The starting design is an 81-residue minibinder against a DUF1795 domain-containing protein from Enterobacterales.

Target sequence: MDGQRFKYPFADGYFLTPVPLENRSVHQLHFIDSDNNAYQIIINHGRLSENQDLQQFVDQEVEKMQRQVPAFSLEESSAPKALGPAQYEIMQQTHTFLYEGCLFTQHCAFIHLPLHPQINPYKRNVVILSLASPQPDAEQVEHFQDILNTFVPWE

Starting binder: GPDSSVIVFVLKDDDGNWSTFYTEDSSPFADERNDPDLRKALDKAERQLAEARKRKKGRKAAIARIVRSYYREWRRIKAAR

The binder's opening loop and first strand, from Val6 to Leu11, lie across a largely hydrophobic target surface that includes Ile42, Met65, Phe97 and Phe110. Its first two helices meet the target around Pro70 and Ala71, and its third covers the target's turn at Glu100 and Gly101. Every structure and outcome here reflects a computed view of the interface, not a laboratory measurement.

Q: Is the binder replacement Asp14Ser predicted to improve, impair or maintain binding?

A: It likely maintains it. Asp14 sits near the target's similarly charged Glu100, which serine only grazes. Removing that possible repulsion brings no evident benefit, so the starting design remains the running best.

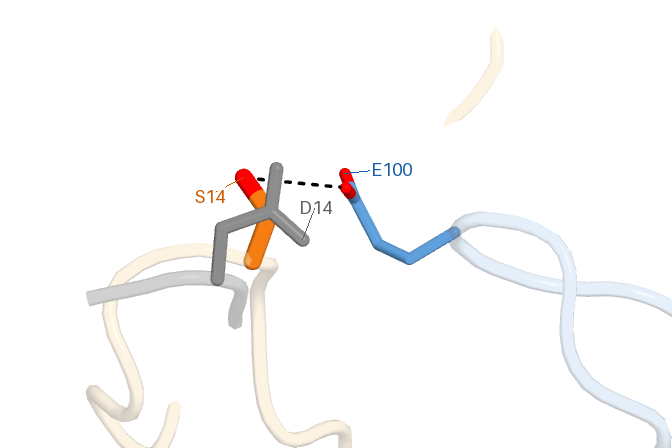
Asp14Ser beside target Glu100, with the old side chain gray, the new one orange and the target blue. In every panel, a dashed line is a polar contact in that particular model; the discussion ignores those that don't recur across predictions.

Q: Does Glu46Trp do anything to predicted binding?

A: Yes, it weakens it greatly. In the second helix, Glu46 rests against target Ala71 and hydrogen-bonds to its backbone. With tryptophan, the binder cannot be placed reliably, perhaps because a bulky ring cannot reproduce that close polar contact.

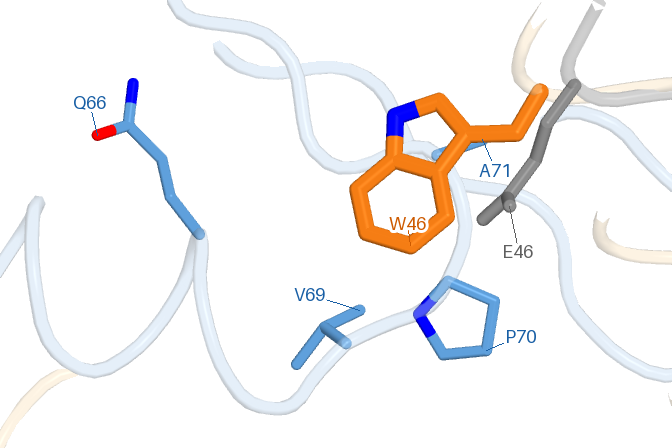
Glu46Trp with target Gln66, Val69, Pro70 and Ala71.

Q: After Leu11Phe, is the binder expected to attach better?

A: No, about as before, so leucine stays. Leu11 nestles among target Phe97, Tyr99 and Phe104, whereas phenylalanine keeps only Tyr99. Elsewhere, binder Arg53 trades its salt bridge with target Glu75 for a hydrogen bond to the Ala71 backbone.

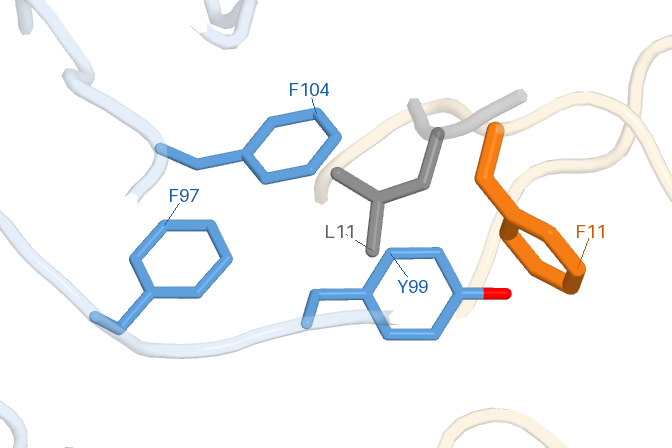
Leu11Phe with target Phe97, Tyr99 and Phe104.

Q: Is the candidate with Ser5Leu and Leu42Phe predicted to improve on the running best?

A: No, it is a large step backward. Ser5, in the opening loop, hardly reaches target Glu61, while Leu42, in the second helix, leans on target Pro70. With both enlarged, no dependable binding arrangement emerges, and either could be responsible.

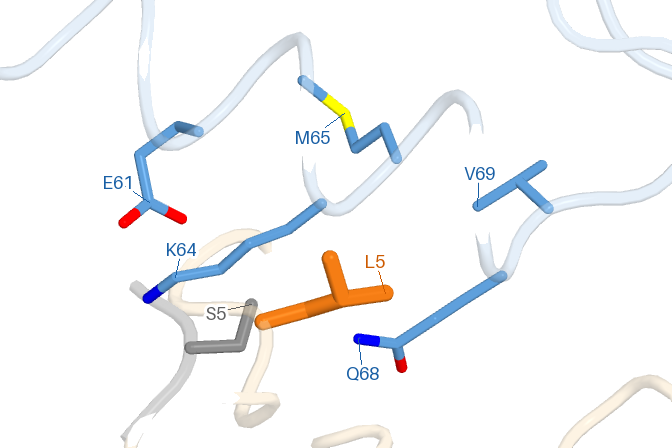
Ser5Leu with target Glu61, Lys64, Met65, Gln68 and Val69.

Q: Claim: Thr23Trp gives a better predicted binder than the running best. Agree or disagree?

A: Disagree; it is predicted to bind worse. The binder's loop residue Thr23 skims target Met65, Gln68 and Val69, but tryptophan finds no lasting contact. Its rigid rings may be too large to settle there.

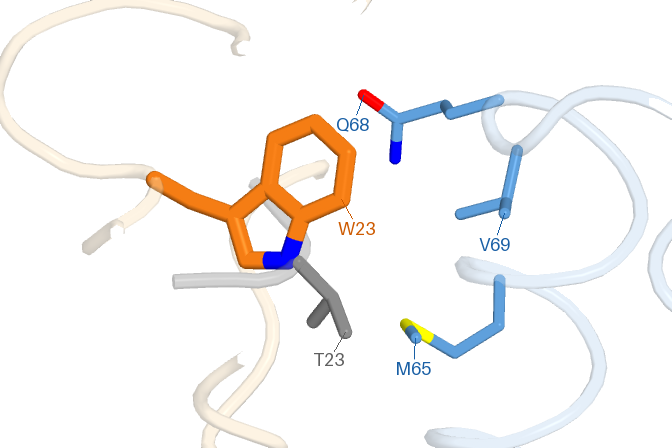
Thr23Trp with target Met65, Gln68 and Val69, the old binder overlaid on the new pose.

Q: Do Arg53Tyr and Tyr70Thr compromise predicted binding?

A: Yes, severely. Arg53, in the second helix, forms a salt bridge with target Glu75 and a hydrogen bond with Thr96. Binder Tyr70, in the third, covers target Leu98 and Gly101. The candidate has no trustworthy placement, which could reflect the lost charge, the lost ring or both.

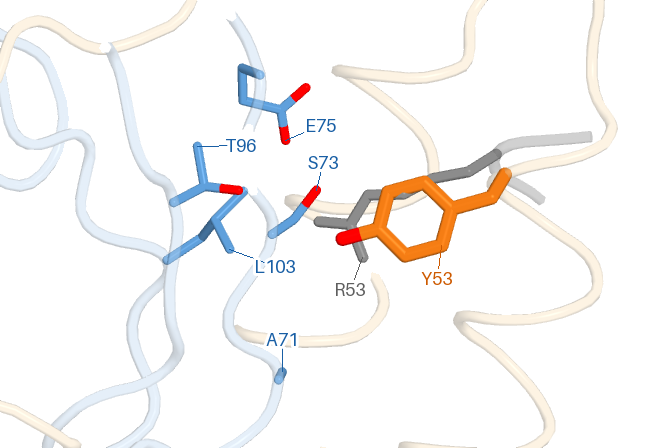
Arg53Tyr overlaid on the earlier pose, with target Ser73, Glu75 and Thr96.

Q: Would you expect Ile7Tyr with Leu11Pro to improve, impair or maintain binding?

A: The pair likely maintains it, and is not kept. Ile7 sits against target Met65 and Phe110, whereas tyrosine only brushes Gln106 and Ala132. Proline loses the aromatic neighbors of binder Leu11, and the binder shifts. These thinner contacts do not explain the level result.

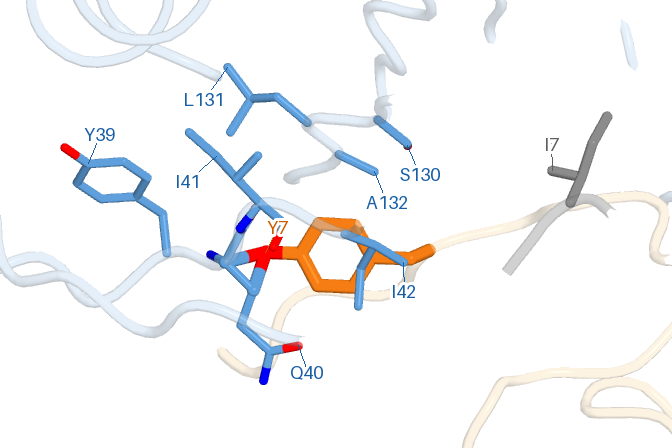
Ile7Tyr with target Gln40, Ile42, Ser130 and Ala132, the old binder overlaid on the new pose.

Q: Do Glu46Gln and Tyr71Arg change modelled binding at all?

A: Yes, they weaken it. Glutamine preserves the contacts with target Ala71. In the third helix, Tyr71 lies against target Gly101 and Cys102; arginine adds a hydrogen bond to the Gly101 backbone but leaves Cys102. Lost packing or the more positive charge from both replacements may be the cost.

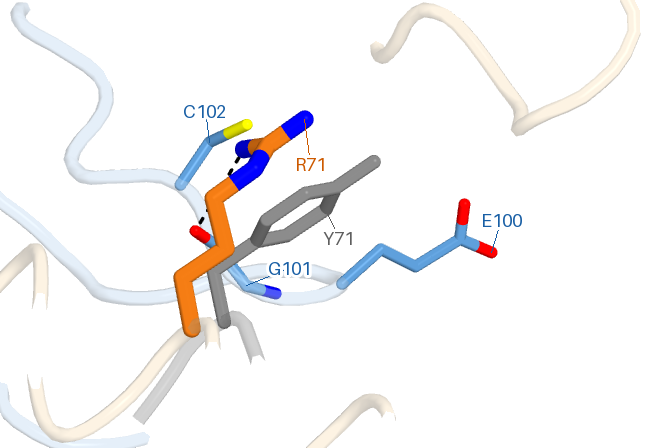
Tyr71Arg with target Glu100, Gly101 and Cys102.

Q: Could you say whether Thr23Leu is predicted to make the binder attach better?

A: Yes, it attaches better in the prediction and becomes the running best. Where threonine only skims target Met65, Gln68 and Val69, leucine settles against them. Given the tryptophan result, this patch seems to suit a moderately sized hydrophobic side chain.

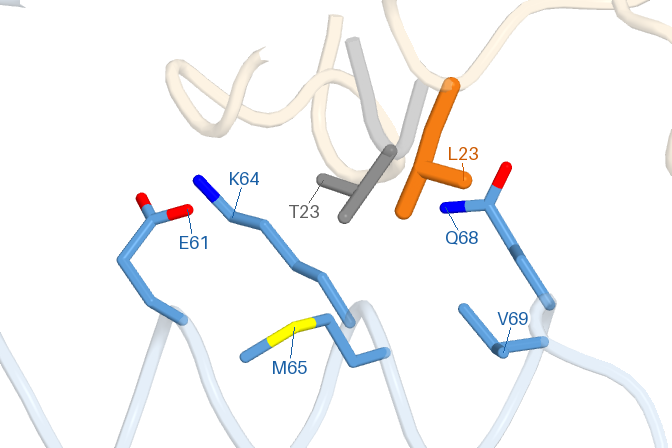
Thr23Leu with target Met65, Gln68 and Val69.

Q: Is the candidate adding Phe21Gln and Phe29Met a predicted improvement on the running best?

A: No, it falls far behind. Phe21, in the second strand, presses on target Tyr99, which glutamine scarcely reaches. In the first helix, methionine keeps Phe29's contacts with target Pro70 and Tyr99 but loses Val69 and Phe97. The binder also shifts, suggesting that one or both rings help seat it.

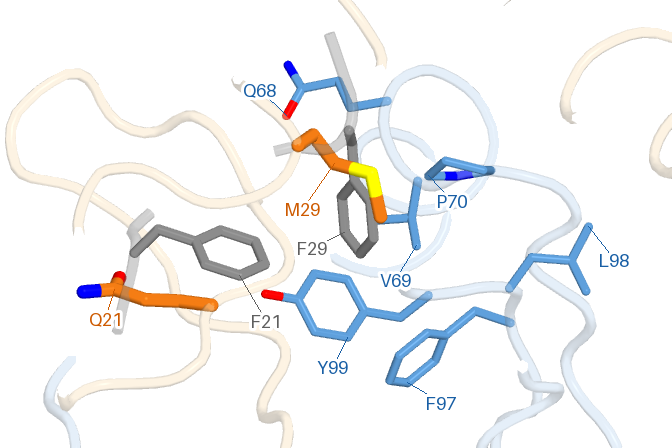
Phe21Gln and Phe29Met with target Val69, Pro70, Phe97 and Tyr99.

Q: Claim: Arg53Glu with Tyr71Phe beats the running best in predicted binding. Agree or disagree?

A: Disagree; it comes out worse. Phenylalanine retains tyrosine's packing against target Gly101 and Cys102, while Arg53Glu turns a salt bridge with target Glu75 into a meeting of like charges. Repulsion is the likelier cause, though it is not tested alone.

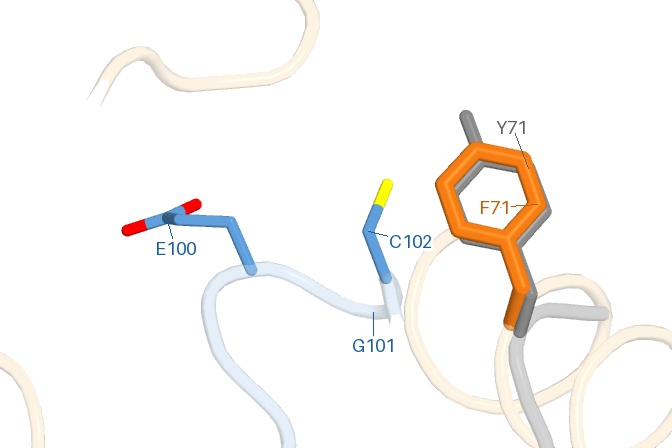
Tyr71Phe with target Glu100, Gly101 and Cys102.

Q: Does Leu49Thr compromise computed binding?

A: Yes, badly. In the running best, Leu49 makes only glancing contact with target Ala71, as does threonine, so direct contacts explain little. Threonine, a poorer helix former, may disturb the second helix. Farther away, binder Tyr71 loses its packing against target Cys102.

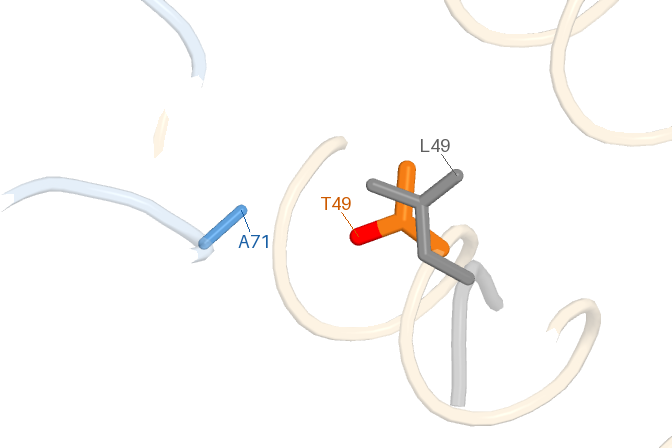
Leu49Thr with target Ala71.

Q: Are Val6Ser and Ser69Lys predicted to improve, impair or maintain binding?

A: They likely improve it, and both join Thr23Leu in the running best. Serine gives up valine's packing against target Gly46, Glu61 and Ile128, keeps the backbone hydrogen bond to Glu61 and adds one to Asn44. Binder position 69, in the third helix, has no stable target contact before or after. Backbone pairing may account for the gain, but neither replacement is isolated.

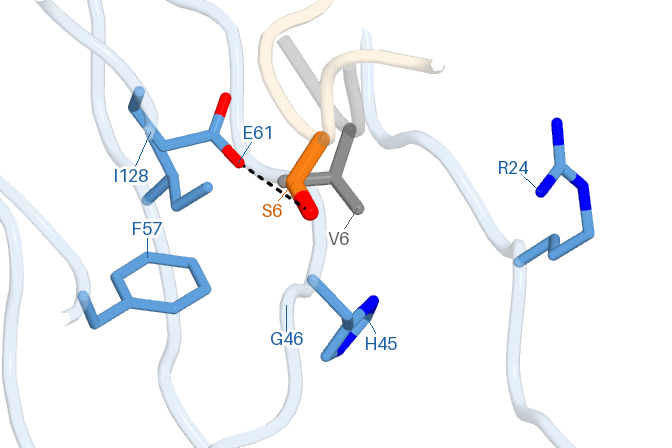
Val6Ser with target Gly46, Glu61 and Ile128.

Q: Do Thr20Val and Trp74Tyr have any effect on predicted binding?

A: Yes, they weaken it. In the second strand, valine lacks the hydroxyl that lets Thr20 hydrogen-bond to target Gln28. In the third helix, tyrosine still covers target Glu100 and Gly101, though with less ring surface than tryptophan. Either difference could matter.

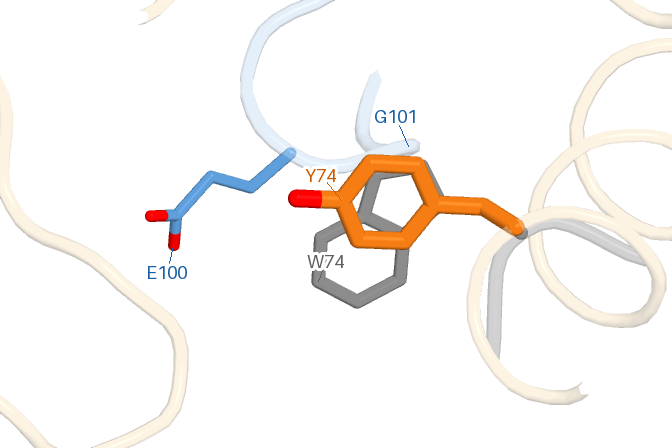
Trp74Tyr with target Glu100 and Gly101.

Q: After Ser4Glu and Ile7Met, is the binder expected to attach better than before?

A: Yes, it is, and both are carried into the running best. Glutamate keeps Ser4's backbone hydrogen bond to target Lys64 and adds a salt bridge with Arg24. Flexible methionine retains isoleucine's contacts with target Met65, Phe110 and Ile128, dropping Glu61. The new charge pair is a plausible contributor, though the credit cannot be divided.

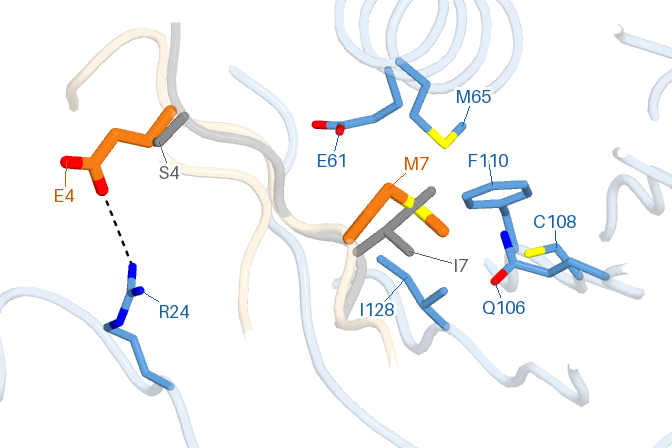
Ser4Glu and Ile7Met with target Arg24, Met65, Phe110 and Ile128.

Q: Is the candidate with Met7Tyr and Leu42Tyr predicted to be an improvement?

A: No, it is a major setback. Tyr7 keeps methionine's partners, adds target Gln106, Cys108 and Ser130, and hydrogen-bonds to Gln106. Binder Tyr42, like leucine, meets target Pro70. However, binder Val10, Trp18 and Thr20 each lose some packing, so added bulk may gain local contact at the strands' expense.

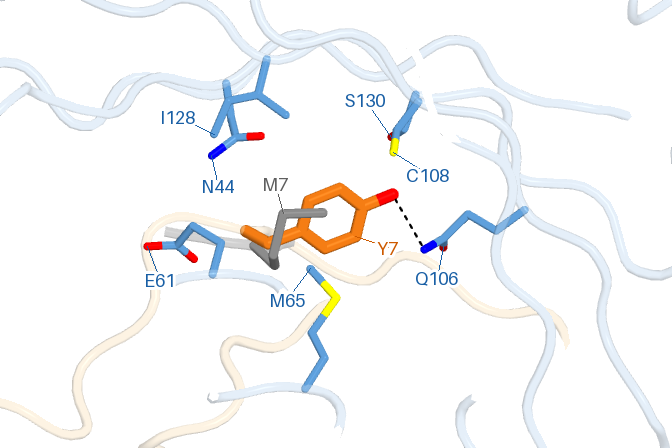
Met7Tyr with target Met65, Gln106, Cys108, Ile128 and Ser130.

Q: Claim: Phe21His with Arg59Glu gives a better modelled binder than the running best. Agree or disagree?

A: Disagree; predicted binding is far worse. The more polar histidine loses Phe21's contact with target Tyr99, and reversing the charge of binder Arg59, in the third helix, removes a salt bridge with target Glu75. Both losses may contribute.

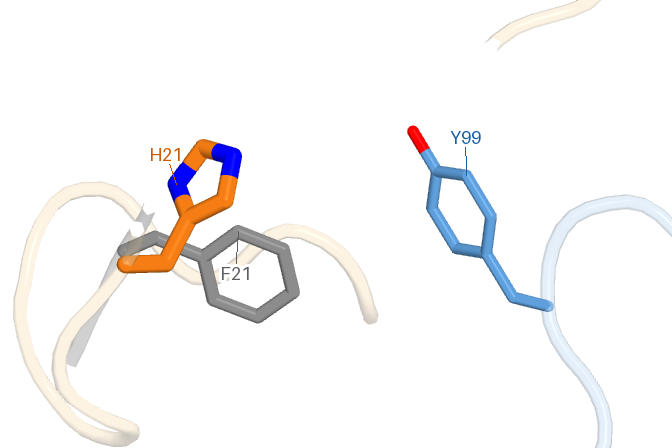
Phe21His with target Tyr99.

The best design overall carries Ser4Glu, Val6Ser, Ile7Met, Thr23Leu and Ser69Lys. It is predicted to bind far better than the start, with a confidently modelled interface.

Final binder: GPDESSMVFVLKDDDGNWSTFYLEDSSPFADERNDPDLRKALDKAERQLAEARKRKKGRKAAIARIVRKYYREWRRIKAAR

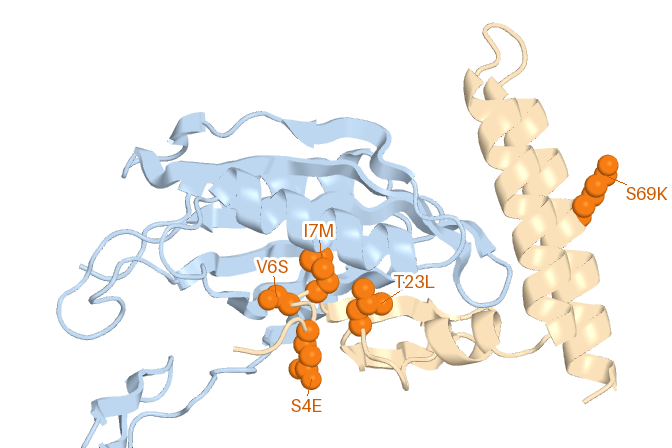
The final complex, with the target pale blue, the binder pale orange and side chains that differ from the start as orange spheres.

So what does this target want? The predictions favor a hydrophobic center, with binder Met7, Phe9, Phe21, Leu23 and Phe29 against the target surface around Met65, Val69, Phe97 and Tyr99. Leucine at 23 is the one gain traced to a single replacement. Leucine is also strongly preferred over threonine at binder position 49, while positions 11 and 14 tolerate the changes tried.

Around that center, the favored designs match charges: binder Arg53 and Arg59 face target Glu75, and binder Glu4 faces target Arg24. They keep hydrogen bonds from the binder's Ser6 backbone, Thr20 and Glu46, and lay aromatic rings at 70, 71 and 74 over the target's Gly101 turn. Much of this evidence comes from paired replacements, so individual roles are less certain.

The predictions argue against tryptophan at binder positions 23 and 46 and, more tentatively, against aromatic rings at 42, polar side chains at 21 and negative charge near target Glu75.